# Side-chain variants of a minibinder against a DUF2691 protein

The target is a DUF2691 domain-containing protein from Bacilli.

Target sequence: MRGISFEIPNAYGKYLLEILDGINLKGLTWKIGGGESYFIENNTLGDPLFPNISVLNEEGLYKEISREDYYLIFVDLKGFPKKSDVREIATYQEFIESECTFVLLLVDSSYVTIYSKDQVTVKHLFSKAVTAGYTNIEYITDENDTRTTLIAF

Starting binder sequence: MKEVEELKKAREELEELMEGEFELIENFLKKVKELVKKGIGGEELKEAYEEARQSFIWIKHGFKRFIVKVKKAEEKLEKQ

Folding the sequences together gives this model.
């Protein structure tokens, strides 16, 4: 299996934290791709998530996604074992050939696509998505994957 | 198909232009924000700025959603 897809609510919240919390992603260096998401201030869109940030360590990522509620529009997160492994990943083939182990793409506020080289992680995310009440939960396989790129936008 | 290649070319050109326009708008909003921080223009300018910023974010969102849907349609047509 390549990964998992599902839909989260189109709403304010901490959905990146909800998705990522409790899965085995320790020690990763995160490349932050092009995105469009905002913290919520006074019940409206405030400062952007990941402002002028292209790389974060594990602690920096969790600090950012746990700080306050936000509204997600586009999110592109790619996890690497080491900072020296960080590079542009735009296709599934590039993902497979690289040291990148985890890709999270969020499109249009609700549509989440996750790729992982670890089958335990993929199955864990499926269980988490069911427990969280997310919808349209599907495994991504070689046969059903229709994406031509691994970028959010 | 020739029609799909023409669509892709037009979409790529539009995306490039709109990225440039969004950057210009963002830079202008940053300039106005600095005036608001200094109290220049008072509450009237502050409220106009906040409204314009929210409107701009939603315009960007709508454009990006449209582009995503066009890309999906292109992929579907290429598989025919």
């Amino acid at each position: 299996m390549r990964g998992i897809s599902f839909e989260i609510p189109n709403a304010y919240g901490k959905y990146l934290l909800e998705i990522l919390d409790g899965i085995n992603l320790k020690g990763l260096t995160w490349k932050i791709g092009g995105g469009e998401s905002y913290f919520i201030e006074n019940n409206t869109l405030g400062d952007p998530l990941f402002p002028n940030i292209s790389v974060l360590n594990e602690e920096g990522l969790y600090k950012e996604i746990s700080r306050e509620d936000y509204y997600l529009i586009f999110v592109d997160l790619k996890g690497f074992p080491k900072k020296s492994d960080v590079r542009e990943i735009a296709t599934y083939q590039e993902f497979i050939e690289s040291e990148c182990t985890f890709v999270l793409l969020l499109v249009d506020s609700s549509y989440v696509t996750i790729y992982s080289k670890d089958q335990v992680t993929v199955k864990h995310l499926f269980s988490k998505a069911v427990t969280a009440g997310y919808t349209n939960i599907e495994y991504i396989t070689d046969e059903n994957d229709t994406r031509t790129t691994l970028i959010a936008f | 198909m020739k029609e799909v290649e023409e669509l892709k070319k037009a979409r790529e050109e539009l995306e490039e232009l709109m990225e440039g326009e969004f950057e210009l708008i963002e830079n202008f909003l940053k300039k106005v924000k600095e005036l608001v921080k200094k109290g220049i223009g008072g509450e009237e300018l502050k409220e106009a700025y906040e409204e314009a910023r929210q409107s701009f974010i939603w315009i960007k969102h709508g454009f990006k959603r449209f582009i995503v849907k066009v890309k999906k349609a292109e992929e579907k047509l290429e598989k025919q």

All structures and binding effects described here are model predictions, and experiments might show something different.

## Round 1: R53T

Threonine replaces Arg53 in the binder's second helix, and the predicted effect is strongly negative. The arginine hydrogen-bonds to the backbone of the target's Leu45 and Gly46, both in a strand. With threonine, the binder cannot be placed reliably on the target, probably because so short a side chain cannot reach that backbone. The starting design remains the reference, the best design so far against which each swap is judged.

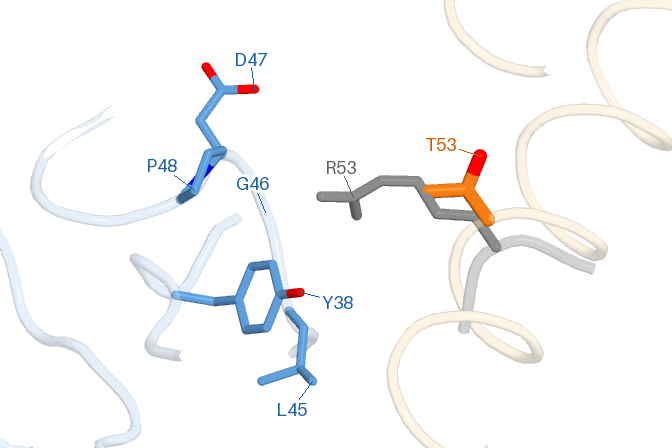
The R53T swap, with the old side chain in gray, the new one in orange, and target residues including Leu45, Gly46 and Asp47 in blue. Dashes in these pictures mark polar contacts in a single prediction; some don't hold up in repeat predictions, and the text doesn't count them.

## Round 2: R53L

Leucine at the same binder position also has a strongly negative predicted effect. It suits a helix better than threonine does, but its side chain cannot donate hydrogen bonds to the target's Leu45 and Gly46, and no dependable binding mode emerges. Together, the two swaps suggest that this site needs arginine's long reach and polar tip.

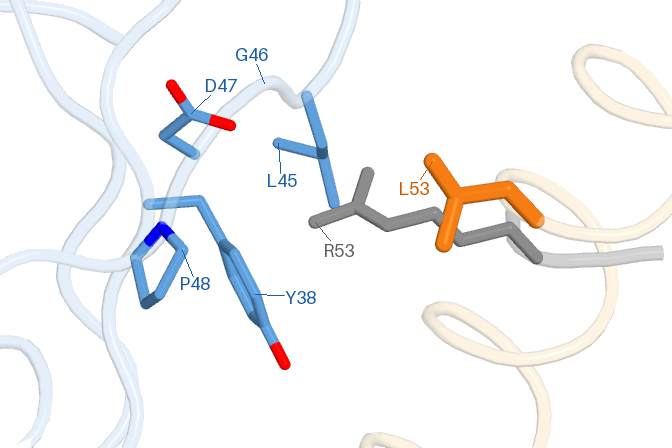
The R53L swap beside the target's Tyr38, Leu45, Gly46 and Asp47.

## Round 3: V68L

Val68, further along the binder's second helix, becomes leucine, with a negative predicted effect. Valine sits against a hydrophobic patch formed by the target's Phe74, Val107 and Phe153. Leucine is also nonpolar but extends further, so it may crowd a snug site. The variant's placement is too uncertain to confirm this, and valine stays.

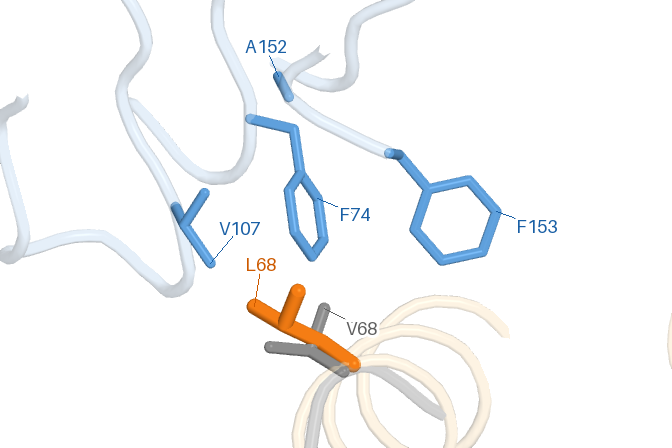
The V68L variant laid onto the reference pose, with the target's Phe74, Val107, Ala152 and Phe153.

## Round 4: Q54F

The predicted effect of exchanging the binder's Gln54 for phenylalanine is negative. From the second helix, glutamine hydrogen-bonds to the target's Thr44 and to the backbone of Leu45. A phenyl ring can supply neither bond, which may be why the variant finds no well-defined position on the target. The reference is unchanged.

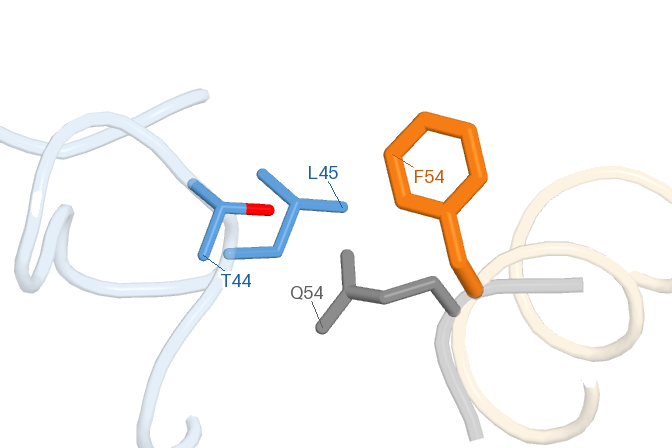
The Q54F swap next to the target's Thr44 and Leu45.

## Round 5: Q54D/I57M

In the binder's second helix, Gln54 becomes aspartate and Ile57 becomes methionine. Their joint predicted effect is strongly negative, and neither is kept. Aspartate may be too short for glutamine's bonds to the target's Thr44 and Leu45, while flexible methionine may fit less neatly than isoleucine against Tyr38 and Leu45. The modelled complex is unreliable, and the loss cannot be assigned to either swap alone.

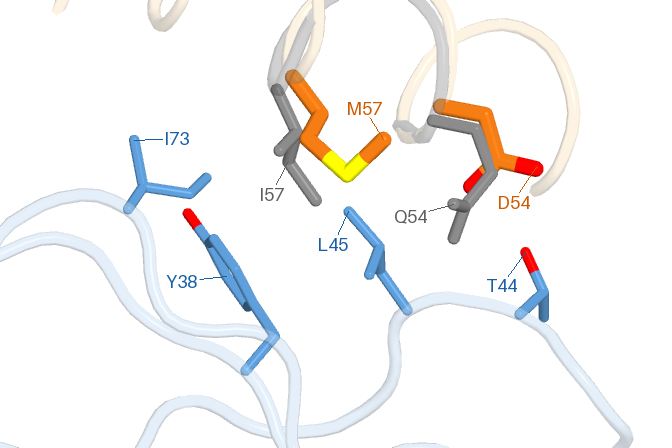
The Q54D/I57M variant superimposed on the reference pose, with the target's Tyr38, Thr44, Leu45 and Ile73.

## Round 6: E75T

Near the end of the binder's second helix, threonine takes the place of Glu75, and the predicted effect is neutral. Glutamate both rests against the target's Thr148 and hydrogen-bonds to it, whereas threonine keeps only the packing. That hydrogen bond therefore seems to contribute little in this design. With nothing gained, the reference retains Glu75.

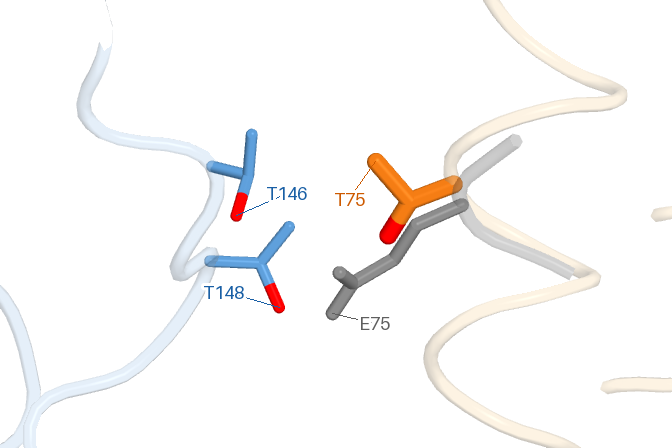
The E75T swap near the target's Thr146 and Thr148.

## Round 7: K64Y

Replacing Lys64 of the binder's second helix with tyrosine gives a negative predicted effect. Lysine does two jobs here: its charged end forms a salt bridge with the target's Glu36, and its chain lies against Phe74 and Phe153. Tyrosine might suit those aromatic neighbours, but it is bulky and uncharged. The variant has no clear docking arrangement, plausibly for want of the salt bridge, and is set aside.

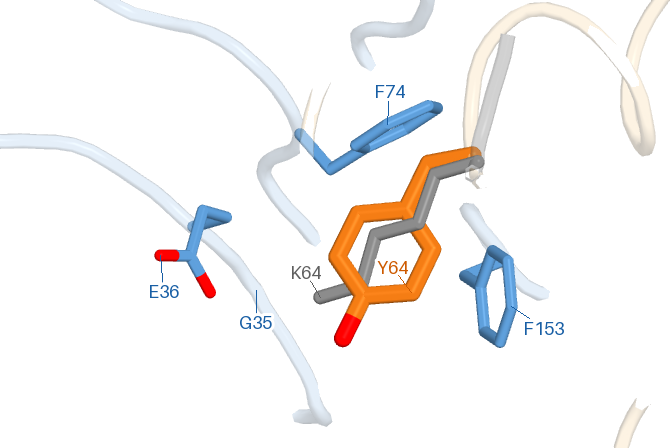
The K64Y swap among the target's Glu36, Phe74 and Phe153.

## Round 8: K72R

Arginine replaces Lys72 in the binder's second helix, and the predicted effect is positive. The lysine has no persistent partner on the target, while the arginine comes close to the target's Arg147. Like charges ordinarily repel, so this contact does not readily explain the gain, although arginine side chains can sometimes stack on one another. K72R is carried forward in the new reference.

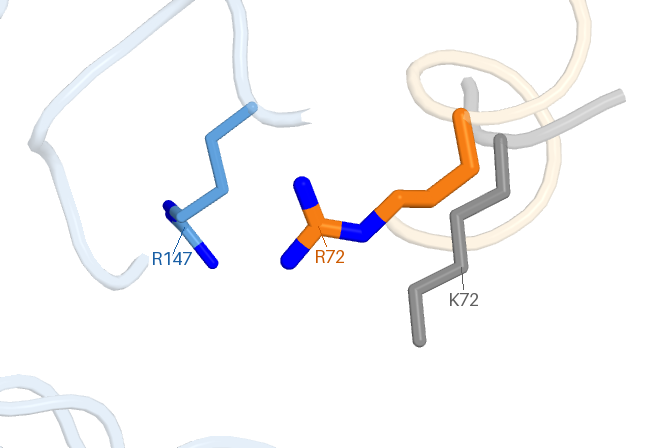
The K72R swap alongside the target's Arg147.

## Round 9: K64R

A positive predicted effect follows when the binder's Lys64 becomes arginine. The new side chain preserves both the salt bridge to the target's Glu36 and the packing against Phe74 and Phe153. Its flat, charged guanidinium group may suit this mixed acidic and aromatic site better than an amine does.

Other contacts shift too. The binder's Glu75 now meets the target's Arg147, and binder Glu26 approaches the similarly charged target Glu36. On the binder, Gln54 loses its hydrogen bond to target Thr44, Ile67 leaves target Phe153, and Val68 leaves target Phe74. The reference now carries K64R/K72R.

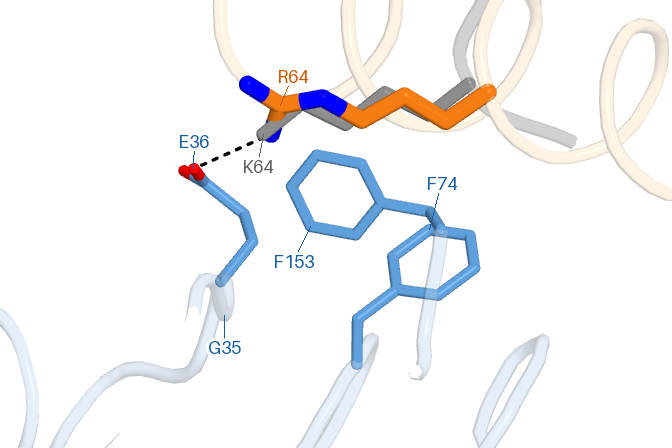
The K64R swap with the target's Glu36, Phe74 and Phe153.

## Round 10: I57S/E75Y

This round puts serine at binder position 57 and tyrosine at 75, and the predicted effect is strongly negative. In the reference, Ile57 covers the target's Tyr38 and Leu45, while Glu75 lies against Arg147 and Thr148 and hydrogen-bonds to the latter. Small, polar serine would give up hydrophobic packing, and tyrosine may fit the target loop poorly. Either could be responsible, since the swaps come together and yield no trustworthy complex. Both are dropped.

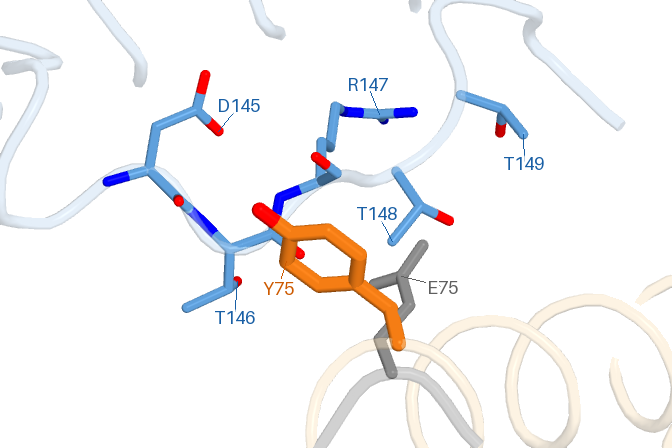
The E75Y swap, with the variant overlaid on the reference pose, beside target residues Asp145 to Thr149.

## Round 11: R64Y

With tyrosine in place of the binder's Arg64, the predicted effect is strongly negative. As in round 7, the swap removes the charge that pairs with the target's Glu36, and the binder's position becomes uncertain. An aromatic ring near the target's Phe74 and Phe153 apparently cannot compensate, so arginine stays.

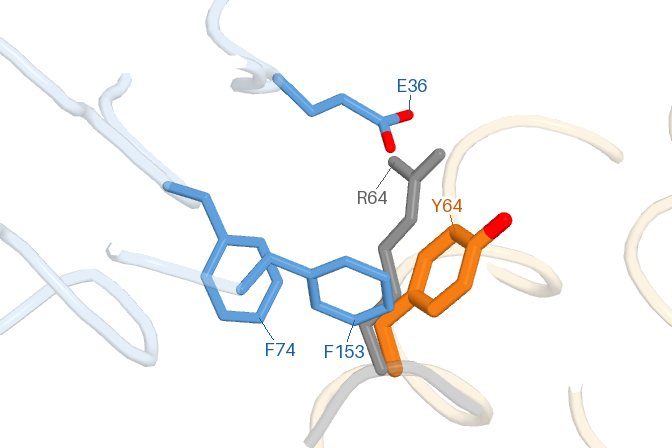
The R64Y swap beside the target's Glu36, Phe74 and Phe153.

## Round 12: Q54F

Phenylalanine again replaces the binder's Gln54, now in the K64R/K72R background, and the predicted effect is neutral. The ring only grazes the target's Leu45, whose backbone the glutamine hydrogen-bonds, and elsewhere binder Lys79 gains contact with target Thr146. The contrast with round 4 may arise because Gln54 has already lost its bond to the target's Thr44, leaving less to give up. The reference keeps glutamine.

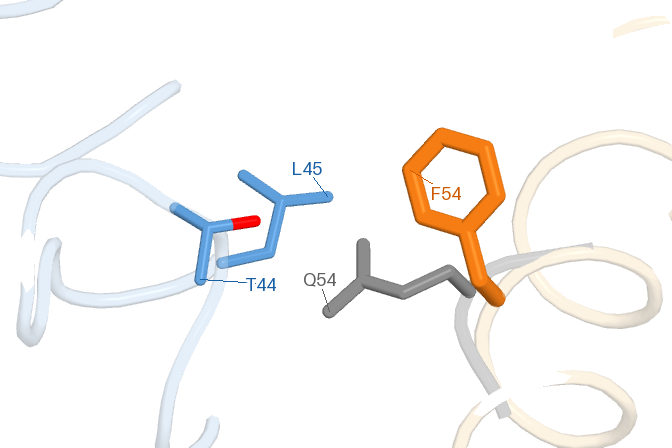
The Q54F swap with the target's Thr44 and Leu45.

## Round 13: K33E

In the binder's first helix, Lys33 becomes glutamate, with a strongly negative predicted effect. Lysine makes only glancing contact with the target's Asp47, and glutamate has no lasting target contact. Binder Gln54 even regains its bond to target Thr44, so direct contacts hardly account for so large a loss. One possibility is that reversing the charge turns a longer-range attraction to Asp47 into repulsion. Lys33 is retained.

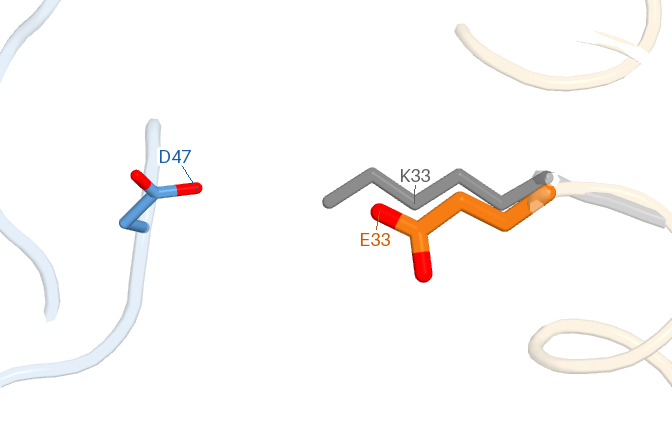
The K33E swap near the target's Asp47.

## Round 14: R64Q/E75Y

The predicted effect is strongly negative when glutamine replaces the binder's Arg64 and tyrosine replaces Glu75. Glutamine cannot form arginine's salt bridge with the target's Glu36, and tyrosine may disturb the hydrogen bonding to Thr148. No convincing bound arrangement is found, and the reference stands. The result fits a need for positive charge at position 64, but does not separate the two swaps.

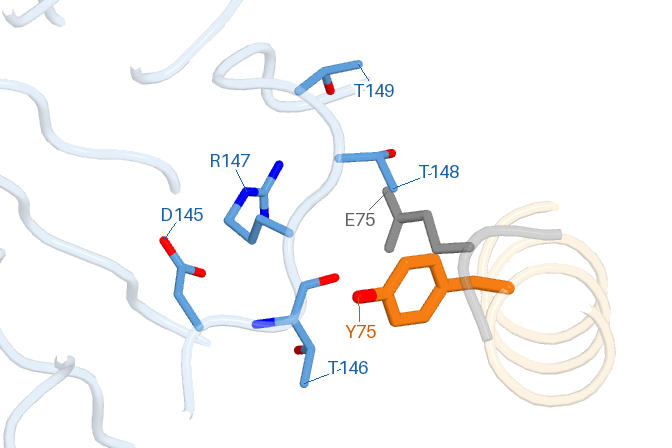
The E75Y swap alongside the target's Thr146, Arg147, Thr148 and Thr149.

## Round 15: Q54M/K71R

Methionine replaces Gln54 and arginine replaces Lys71, both in the binder's second helix, and together they have a positive predicted effect. Met54 trades a hydrogen bond to the backbone of the target's Leu45 for nonpolar packing against that residue. Where Lys71 merely brushes the target's Phe153, Arg71 lies against Thr149 and Ile151.

Nearby, binder Arg72 gains a hydrogen bond to target Thr146 and packs against Arg147. Binder Glu75 moves its backbone hydrogen bond from target Thr148 to Thr149 and stops packing against Thr148. A better fit at the strand, the loop or both could explain the gain, so neither swap takes sole credit. Both enter the reference.

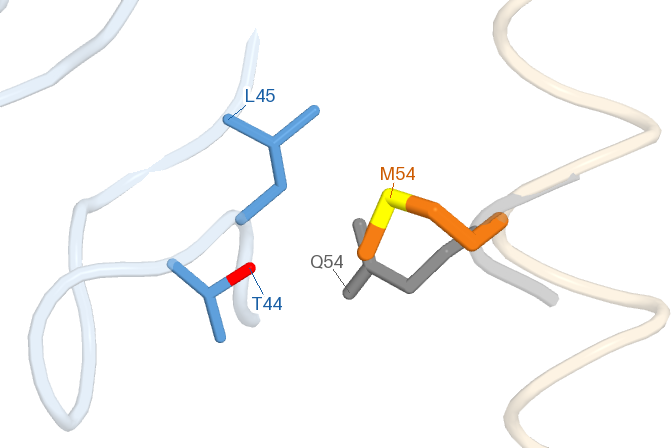
The Q54M swap next to the target's Thr44 and Leu45.

## Round 16: R64M

Changing the binder's Arg64 to methionine has a strongly negative predicted effect. Methionine still touches the target's Glu36, Phe74 and Phe153, but the salt bridge is gone. Elsewhere, binder Lys60 gains a hydrogen bond to target Tyr38, and binder Ile67 and Val68 regain target Phe153 and Phe74, respectively. Binder His61, Val68 and Arg71 lose their respective contacts with target Phe74, Phe153 and Thr149. Although these shifts may contribute, the result suggests that packing at position 64 is insufficient without positive charge. The swap is not kept.

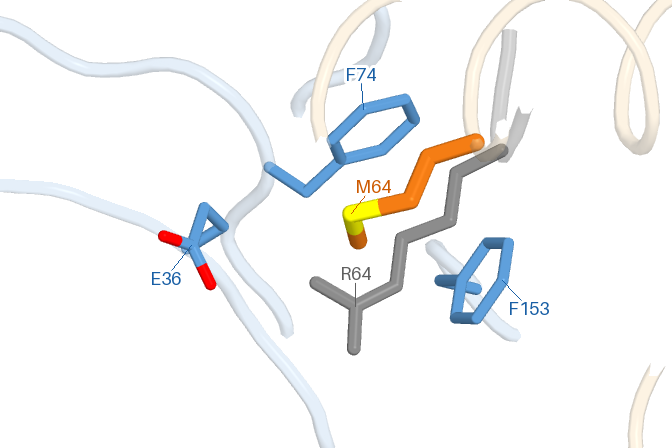
The R64M swap among the target's Glu36, Phe74 and Phe153.

## The Q54M/K64R/K71R/K72R design

The best design overall is the reference from round 15. Relative to the starting binder, the combined predicted effect of its swaps is strongly positive, and its interface is modelled with confidence.

Final binder sequence: MKEVEELKKAREELEELMEGEFELIENFLKKVKELVKKGIGGEELKEAYEEARMSFIWIKHGFRRFIVKVRRAEEKLEKQ

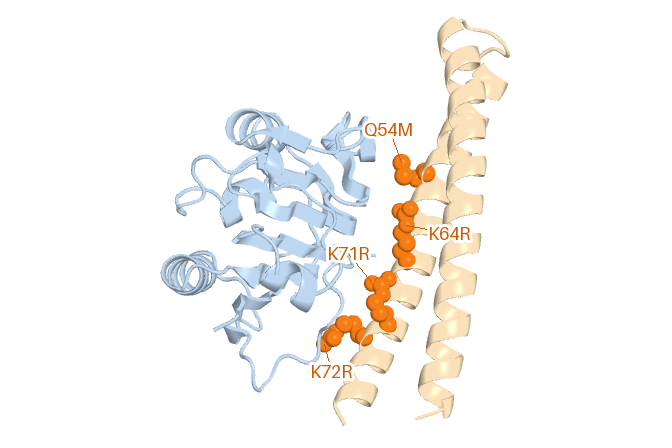
The whole final complex, with the target in pale blue, the binder in pale orange, and the Q54M/K64R/K71R/K72R side chains as orange spheres.

## What the target wants from a binder

The predictions favor an interface carried mainly by the binder's second helix. At one end, Arg53 donates hydrogen bonds to the backbone of target Leu45 and Gly46, while hydrophobic Met54, Ile57 and Trp58 gather around Leu45. Position 54 appears more adaptable than 53, depending on the surrounding sequence.

In the middle, the predictions favor long, positively charged side chains. Binder Lys60 and Arg64 pair with target Glu36, and binder Arg65 with target Asp108. Arginine is the best residue tried at 64, where it combines charge with packing against aromatic rings. Binder His61 lies against target Ile73 and Phe74, and compact Val68 against target Val107 and Phe153. The roles of Trp58, Lys60, His61 and Arg65 rest on modelled contacts alone.

At the far end, binder Arg71, Arg72 and Glu75 engage the target loop from Thr146 to Ile151. Arginine is favored at 72 on its own and at 71 in combination with Met54, while position 75 tolerates threonine.

The predictions argue against threonine or leucine at 53, an uncharged residue at 64, leucine at 68 and glutamate at 33. Aspartate at 54, methionine or serine at 57 and tyrosine at 75 also warrant caution, although each appears only in a paired swap.